Study guide: what a minibinder needs in order to sit well on a bacterial glutathione peroxidase

The target is a glutathione peroxidase from Flavobacteriaceae, an enzyme family that reduces peroxides. The binder is a 94-residue minibinder. Every structure and every binding result described here is computed; nothing has been measured in a laboratory.

Target sequence: MNWLSNAKSSLQKVAQQKTTSPAMPIYEIEINALDGAPIQLNNFKGKFILVVNVASKCGFTPQYKELRKLQEQFSSELVIIGCPCNQFGGQEPGGSEEIQSFCSLNYDVNFPLTQKLHVKGSKRHPLYAWLTNKDLNGVENSSILWNFYKFLISPEGALLKSYKFTTSPLDKSIVSLIS

Starting design: MKLKELTKQAREELEEFKAFGESPQEFLDFYQTLAENVEEELDKIKDDEDKEKKKLYKKLIKKLKKVSNFTPEEYEKRKHEAEEIDKMLEELEQ

Computed backbone of the complex, before any changes:
Amino acid sequence: MNWLSNAKSSLQKVAQQKTTSPAMPIYEIEINALDGAPIQLNNFKGKFILVVNVASKCGFTPQYKELRKLQEQFSSELVIIGCPCNQFGGQEPGGSEEIQSFCSLNYDVNFPLTQKLHVKGSKRHPLYAWLTNKDLNGVENSSILWNFYKFLISPEGALLKSYKFTTSPLDKSIVSLIS
Amino acid sequence: MKLKELTKQAREELEEFKAFGESPQEFLDFYQTLAENVEEELDKIKDDEDKEKKKLYKKLIKKLKKVSNFTPEEYEKRKHEAEEIDKMLEELEQ
Repeated sequence: MNWLSNAKSSLQKVAQQKTTSPAMPIYEIEINALDGAPIQLNNFKGKFILVVNVASKCGFTPQYKELRKLQEQFSSELVIIGCPCNQFGGQEPGGSEEIQSFCSLNYDVNFPLTQKLHVKGSKRHPLYAWLTNKDLNGVENSSILWNFYKFLISPEGALLKSYKFTTSPLDKSIVSLIS
Repeated sequence: MKLKELTKQAREELEEFKAFGESPQEFLDFYQTLAENVEEELDKIKDDEDKEKKKLYKKLIKKLKKVSNFTPEEYEKRKHEAEEIDKMLEELEQ
């Protein structure tokens, strides 16, 4: 048994051990794209999902370039879902057309973007209620403190891991789990 | 329980925030966001095992809000007050 095979097997075992069955499957959560059409999460069964709260006027906004690269590199294994959010420093003030124009013109975004949503507080979108609440996701509680937090979802719909804003989308800790 | 995890996370993220070289305004916005999150979590606690720690969290919130209201120029001149926040976070981690 070679080193790479052993390392991959260990990572898979750790990810499986950290998860329990979620109280509600992620695939049943309703969410809308920028244009108002539903994003059918059920269509992503069998793929990893990386959920990222994003903003266009943030010091970390250049991470869109890395997200694009990640999506391109893993187009058959991964779907990235970018969730515009204005709750951190007011750094996503525009409406859907402005957000779409910015992302297309500046970063050539190649993954779905949702309508602007809340990721914390009492108006938190059900997706982020699931991502941040252990009672729903079966894994962990999280507090989102800034733009560009990331949540990795397994091909079976279980929360695998969350990442802070300073973790690059191309970081080894993300890429190794998807590979 | 969750407050201790939140303040530990904030301390670690502030260290990374400093290493990333963010502008004064982004630090001020981060402190405001942290104040809001700590206040929200503190308001959820109805059963308090340590009232002395609740006072420390309230003191932290007050300091965070004070510093978050600096102008960028005041922040640069008064950085030692932001460093007090780091010390408060370290103390709460104990």

In the modelled complex, the starting design lays its first two helices across a patch made mostly of target loops. On helix 1, binder L6 and Q9 meet target L145, and Q9 also hydrogen-bonds to Y149 and to the backbone of S143. E12 forms a salt bridge with K164, E13 reaches Y149, K164 and F165, E16 rests on T166, F17 on W146 and F165, and F20 on F60. On helix 2, D29 and F30 lie against W146, T33 touches F88 and L145, E36 pairs with K120, and N37 meets L145. Each variant below is built from the reference, meaning the best-predicted design so far. Try to guess each result before reading the answer.

The first variant carries two mutations, E to N at position 13 and L to A at position 64. Binder E13, on helix 1, hydrogen-bonds to target Y149 and lies against K164 and F165. L64, on helix 3, has no steady contact with the target. How does the pair fare?

Prediction: the variant is predicted to bind much more weakly, and the reference stays as it is. The model places neither new residue with confidence, so no new contacts can be read. A likely reason is that N13 is shorter than glutamate and lacks its negative charge beside K164, though the two mutations are not separated here.

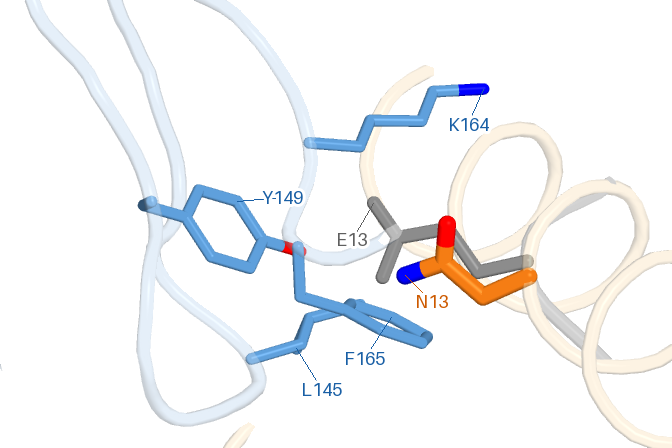
E to N at position 13, with the variant laid onto the earlier design's pose, near target L145, Y149, K164 and F165; old side chain gray, new one orange, target residues blue. Dashes in these pictures mark polar contacts in a single prediction; the discussion ignores those that don't recur across predictions.

Next comes E to A at position 40, far along helix 2. In the reference, E40 only grazes target G121 and R124. Does so light a contact matter?

Prediction: computed binding goes down, and the mutation is not kept. The pose around A40 is uncertain. The loss may reflect the removal of a negative charge near the positive R124, which alanine cannot replace.

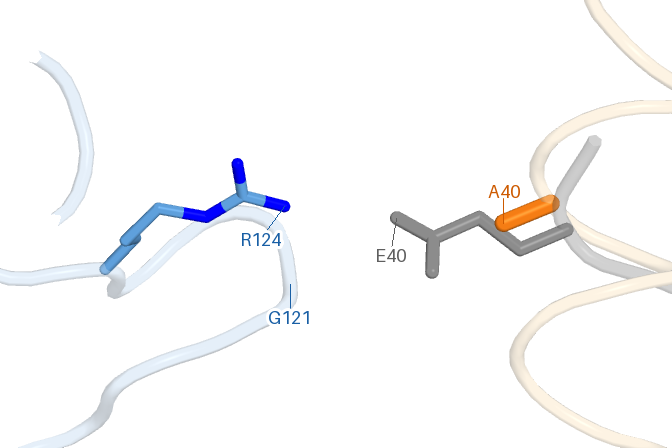
E to A at position 40, near target G121 and R124.

Now consider F to W at position 17, on helix 1. F17 sits against target W146 and F165. What does a larger aromatic ring do here?

Prediction: the variant comes out far ahead, and it becomes the new reference. W17 keeps W146 and F165 and adds contact with F60. The broader aromatic surface probably suits this cluster of target aromatics.

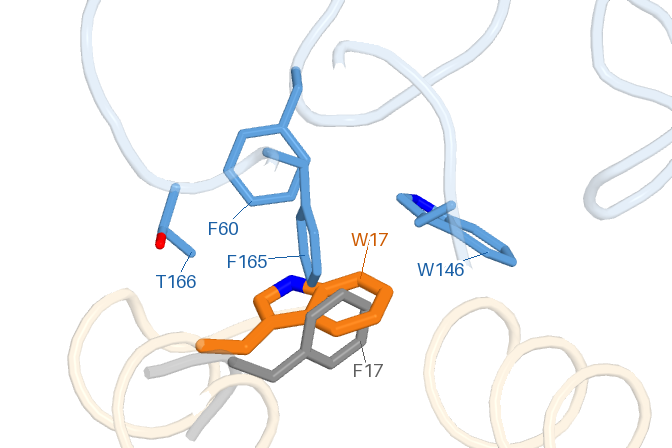
F to W at position 17, near target F60, W146, F165 and T166.

With W17 in place, two acidic residues change together: E to D at position 16 and E to Q at position 36. E16, on helix 1, touches K164 and T166, with a salt bridge to the first and a hydrogen bond to the second. E36, on helix 2, has a salt bridge with K120. Are these gentle substitutions tolerated?

Prediction: predicted affinity decreases, so the reference is unchanged. D16 keeps its salt bridge with K164 but loses the hydrogen bond to T166, while Q36 holds K120 by a hydrogen bond alone. Q9 and E13 also lose their hydrogen bonds to Y149. A shorter acid and a lost charge could each contribute, and this variant cannot say which matters more.

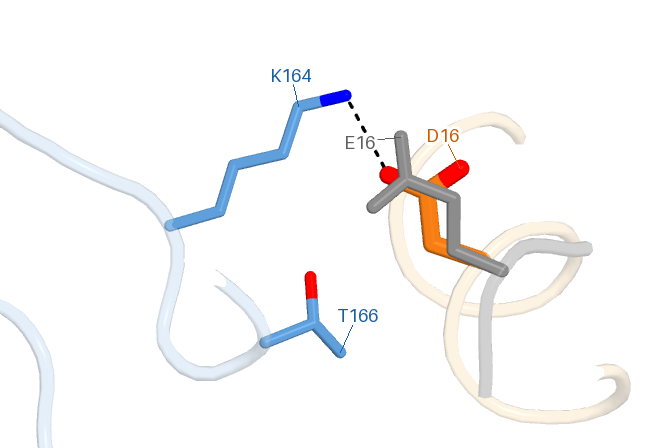
E to D at position 16, near target K164 and T166.

Position 13 returns, now as E to Q with nothing else altered. Glutamine is nearly the same size as glutamate but neutral. E13 still hydrogen-bonds to Y149 and rests on K164 and F165. Is shape enough?

Prediction: computed binding falls sharply, and the mutation is dropped. Q13 still lies against K164 and F165, but its bond to Y149 is gone, and Q9 loses its contacts with L145 and Y149. Since the size hardly changes, the missing negative charge is the likelier cause.

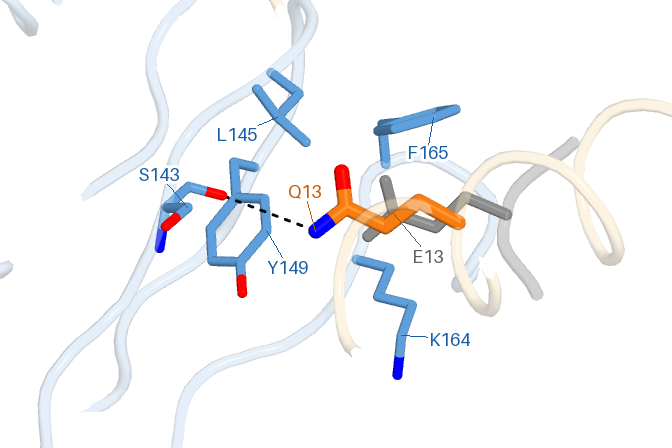
E to Q at position 13, near target S143, L145, Y149, K164 and F165.

Suppose the same position becomes greasy: E to L at position 13, joined by K to H at position 2. K2, in the loop before helix 1, only brushes target N141, S142 and S143, whereas E13 has the contacts already described. What follows?

Prediction: this variant lands far behind the reference, which stands. Neither L13 nor H2 is placed confidently. Leucine can offer neither a charge to K164 nor a hydrogen bond to Y149, which may explain much of the drop, but the share due to H2 is unknown.

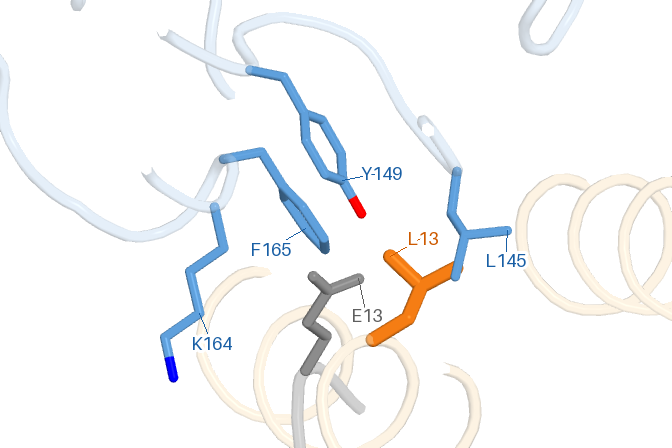
E to L at position 13, with the variant laid onto the earlier design's pose, near target L145, Y149, K164 and F165.

Methionine is longer and more flexible than leucine. Here E to M at position 13 is paired with N to R at position 37, on helix 2, where N37 rests against target L145. Does the pair do any better?

Prediction: no, it is predicted to bind much more weakly, and neither mutation is carried forward. Both new side chains lack a trustworthy pose. Losing the acid at position 13 again fits the result, though R37 could also play a part.

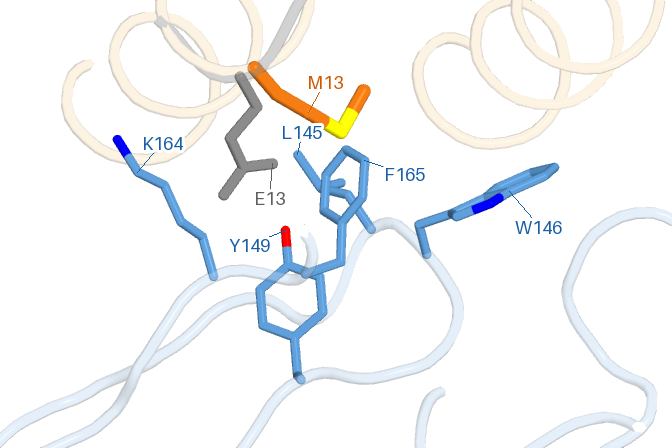
E to M at position 13, with the variant laid onto the earlier design's pose, near target L145, W146, Y149, K164 and F165.

The same E to M at position 13 can also be combined with E to A at position 26. E26, at the start of helix 2, hydrogen-bonds to Q91 and to the backbone of G59, and lies against W146. What happens when both acids go?

Prediction: predicted affinity drops steeply, and the reference holds. M13 does find W146 and F165, but A26 hardly meets W146. Q9 loses its hydrogen bonds to Y149 and the S143 backbone, and E16 no longer rests on K164. New nonpolar contact apparently does not repay the lost polar ones, but the two mutations cannot be told apart here.

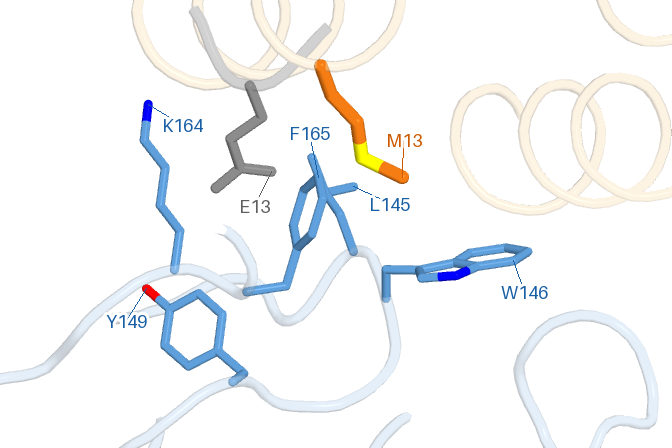
E to M at position 13, near target L145, W146, Y149, K164 and F165.

Move now to the loop between helices 1 and 2, with E to M at position 22. E22 just grazes target F60. Would a nonpolar side chain beside a phenylalanine help?

Prediction: the variant comes out behind, so E22 remains. M22 does settle against F60, and E40 gains a salt bridge with R124. Yet W17 loses F60, E13 loses F165, and E26 loses its bond to the G59 backbone. Perhaps the bulkier contact at F60 comes at the expense of these neighbours.

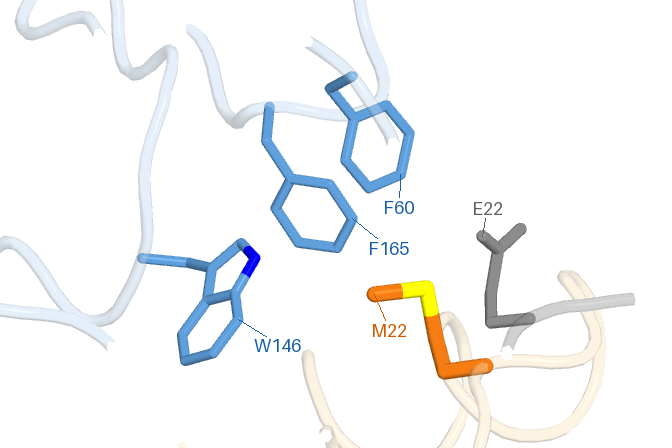
E to M at position 22, near target F60, W146 and F165.

Binder A10 faces the target from helix 1 and has only a faint contact with L145. What if it grows, A to I at position 10?

Prediction: computed binding goes down by a large margin, and alanine stays. The pose of I10 is unreliable, so the contacts do not show why. Isoleucine's extra bulk at a close-fitting spot is a plausible cause.

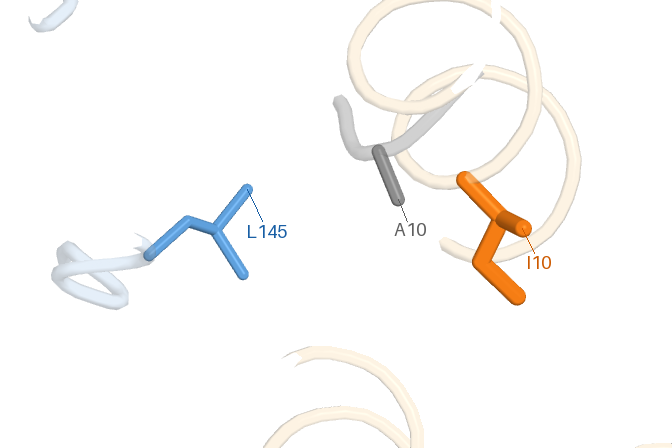
A to I at position 10, near target L145.

If size is the concern at position 10, A to S is a much smaller step. The faint contact between A10 and L145 is the starting point again. Is serine acceptable?

Prediction: it is not; the variant is predicted to bind far more weakly, and the reference is kept. S10 touches L145 as lightly as alanine did, but E16 loses its salt bridge and packing with K164, and L34 loses L145. A polar group beside the nonpolar L145 may be unfavorable.

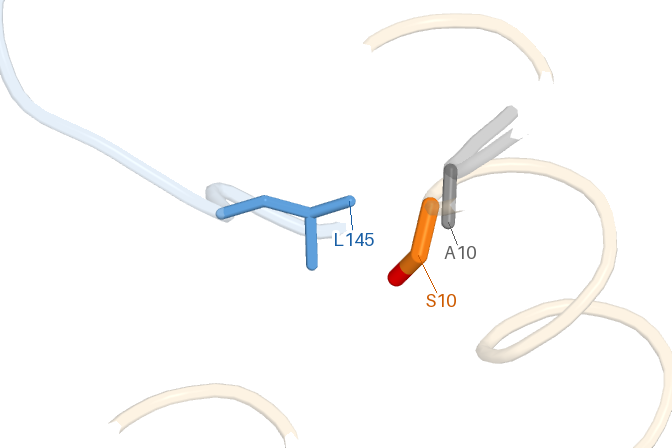
A to S at position 10, near target L145.

Near the start of helix 1, L6 rests against target L145. The mutation is L to M at position 6, which trades one nonpolar side chain for another. Does it make a difference?

Prediction: predicted affinity decreases, and L6 is retained. M6 moves its contact from L145 to S143, and L34 also loses L145. The nonpolar leucine probably matches L145 better than methionine matches the polar S143.

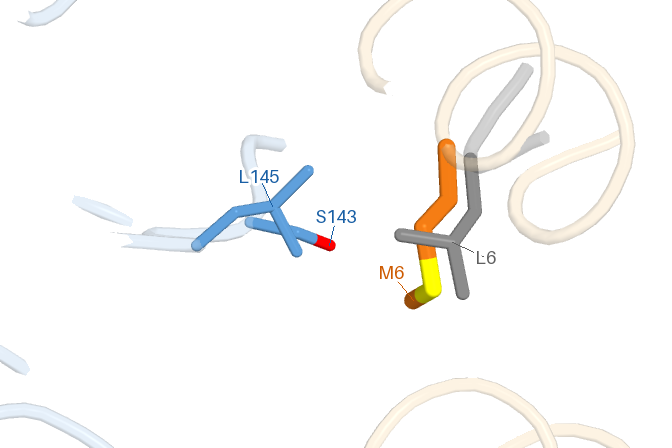
L to M at position 6, near target S143 and L145.

Q9 does several jobs from helix 1: it hydrogen-bonds to Y149 and to the S143 backbone, and it lies against L145. What happens with Q to S at position 9?

Prediction: the result is far worse than the reference, which does not change. S9 makes only slight contact with K164 and loses all three earlier partners. E13 loses Y149, E16 its packing on K164, and L34 its contact with L145. Serine is probably too short to do glutamine's work.

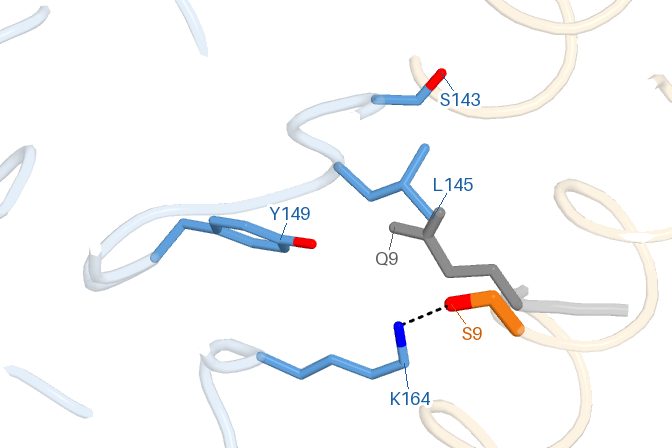
Q to S at position 9, near target S143, L145, Y149 and K164.

Methionine at position 13 has so far appeared only with a partner. Now E to M at position 13 stands alone, replacing the acid that touches Y149, K164 and F165. Is it acceptable by itself?

Prediction: computed binding is again much lower, and E13 stays. M13 has no dependable pose. This variant shows that the methionine is enough for a large predicted loss without a second mutation, which is consistent with a need for negative charge beside K164.

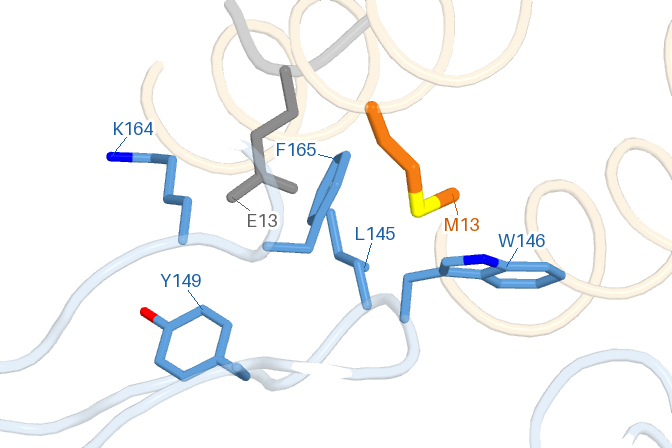
E to M at position 13, near target L145, W146, Y149, K164 and F165.

Finally, T to S at position 33 is paired with K to E at position 59. T33, on helix 2, lies against target F88 and L145. K59, on helix 3, has no steady contact with the target. How does this pair compare?

Prediction: the variant is predicted to bind more tightly, and it becomes the reference. S33 keeps F88, gives up its packing on L145, and gains hydrogen bonds to K120 and to the backbone of L145. E59 still makes no steady contact, while E40 gains a salt bridge with R124. The small polar serine may suit this spot, but the gain cannot be credited to either mutation alone.

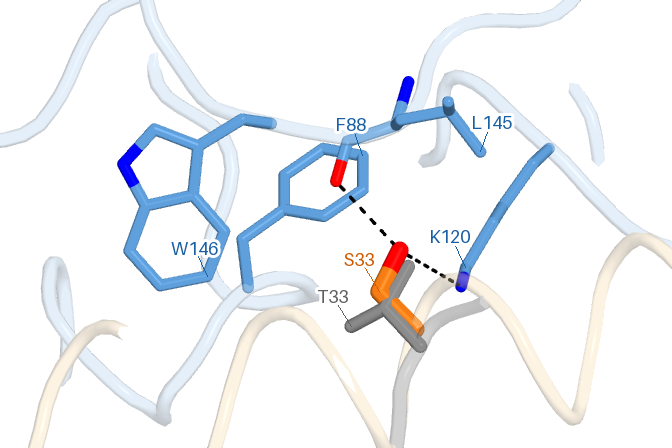
T to S at position 33, near target F88, K120, L145 and W146.

That last variant is the best design overall. It carries W17, S33 and E59, its modelled interface is confident, and it is predicted to bind far more tightly than the starting design.

Final design: MKLKELTKQAREELEEWKAFGESPQEFLDFYQSLAENVEEELDKIKDDEDKEKKKLYKELIKKLKKVSNFTPEEYEKRKHEAEEIDKMLEELEQ

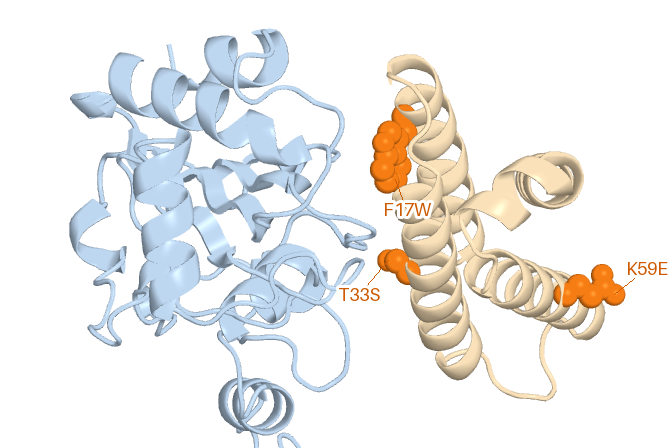
The whole final complex, with the target pale blue, the binder pale orange, and the side chains that differ from the start as orange spheres.

What does this target want from a binder? The predictions favor an acid at position 13, beside K164 and Y149: asparagine, glutamine, leucine and methionine all fare much worse there, and glutamine and methionine do so even alone. They favor a broad aromatic residue at position 17, against F60, W146 and F165. Around L145, they favor leucine at position 6, glutamine at position 9, and a small nonpolar alanine at position 10, where both isoleucine and serine cost a great deal.

Acids also look useful near the target's other positive charges. E40 faces R124, and losing it is predicted to hurt. E16 and E36 face K164 and K120, but they were changed only together, so their separate worth is open. E26 has the same doubt, having been changed only alongside position 13. Serine at position 33 looks promising, with its credit shared with E59.

The things to avoid are neutral replacements at position 13, a shortened side chain at position 9, and any change at position 10 like the two seen here. The methionine at position 22 adds a caution: a new contact with the target is no gain if the neighbours lose theirs.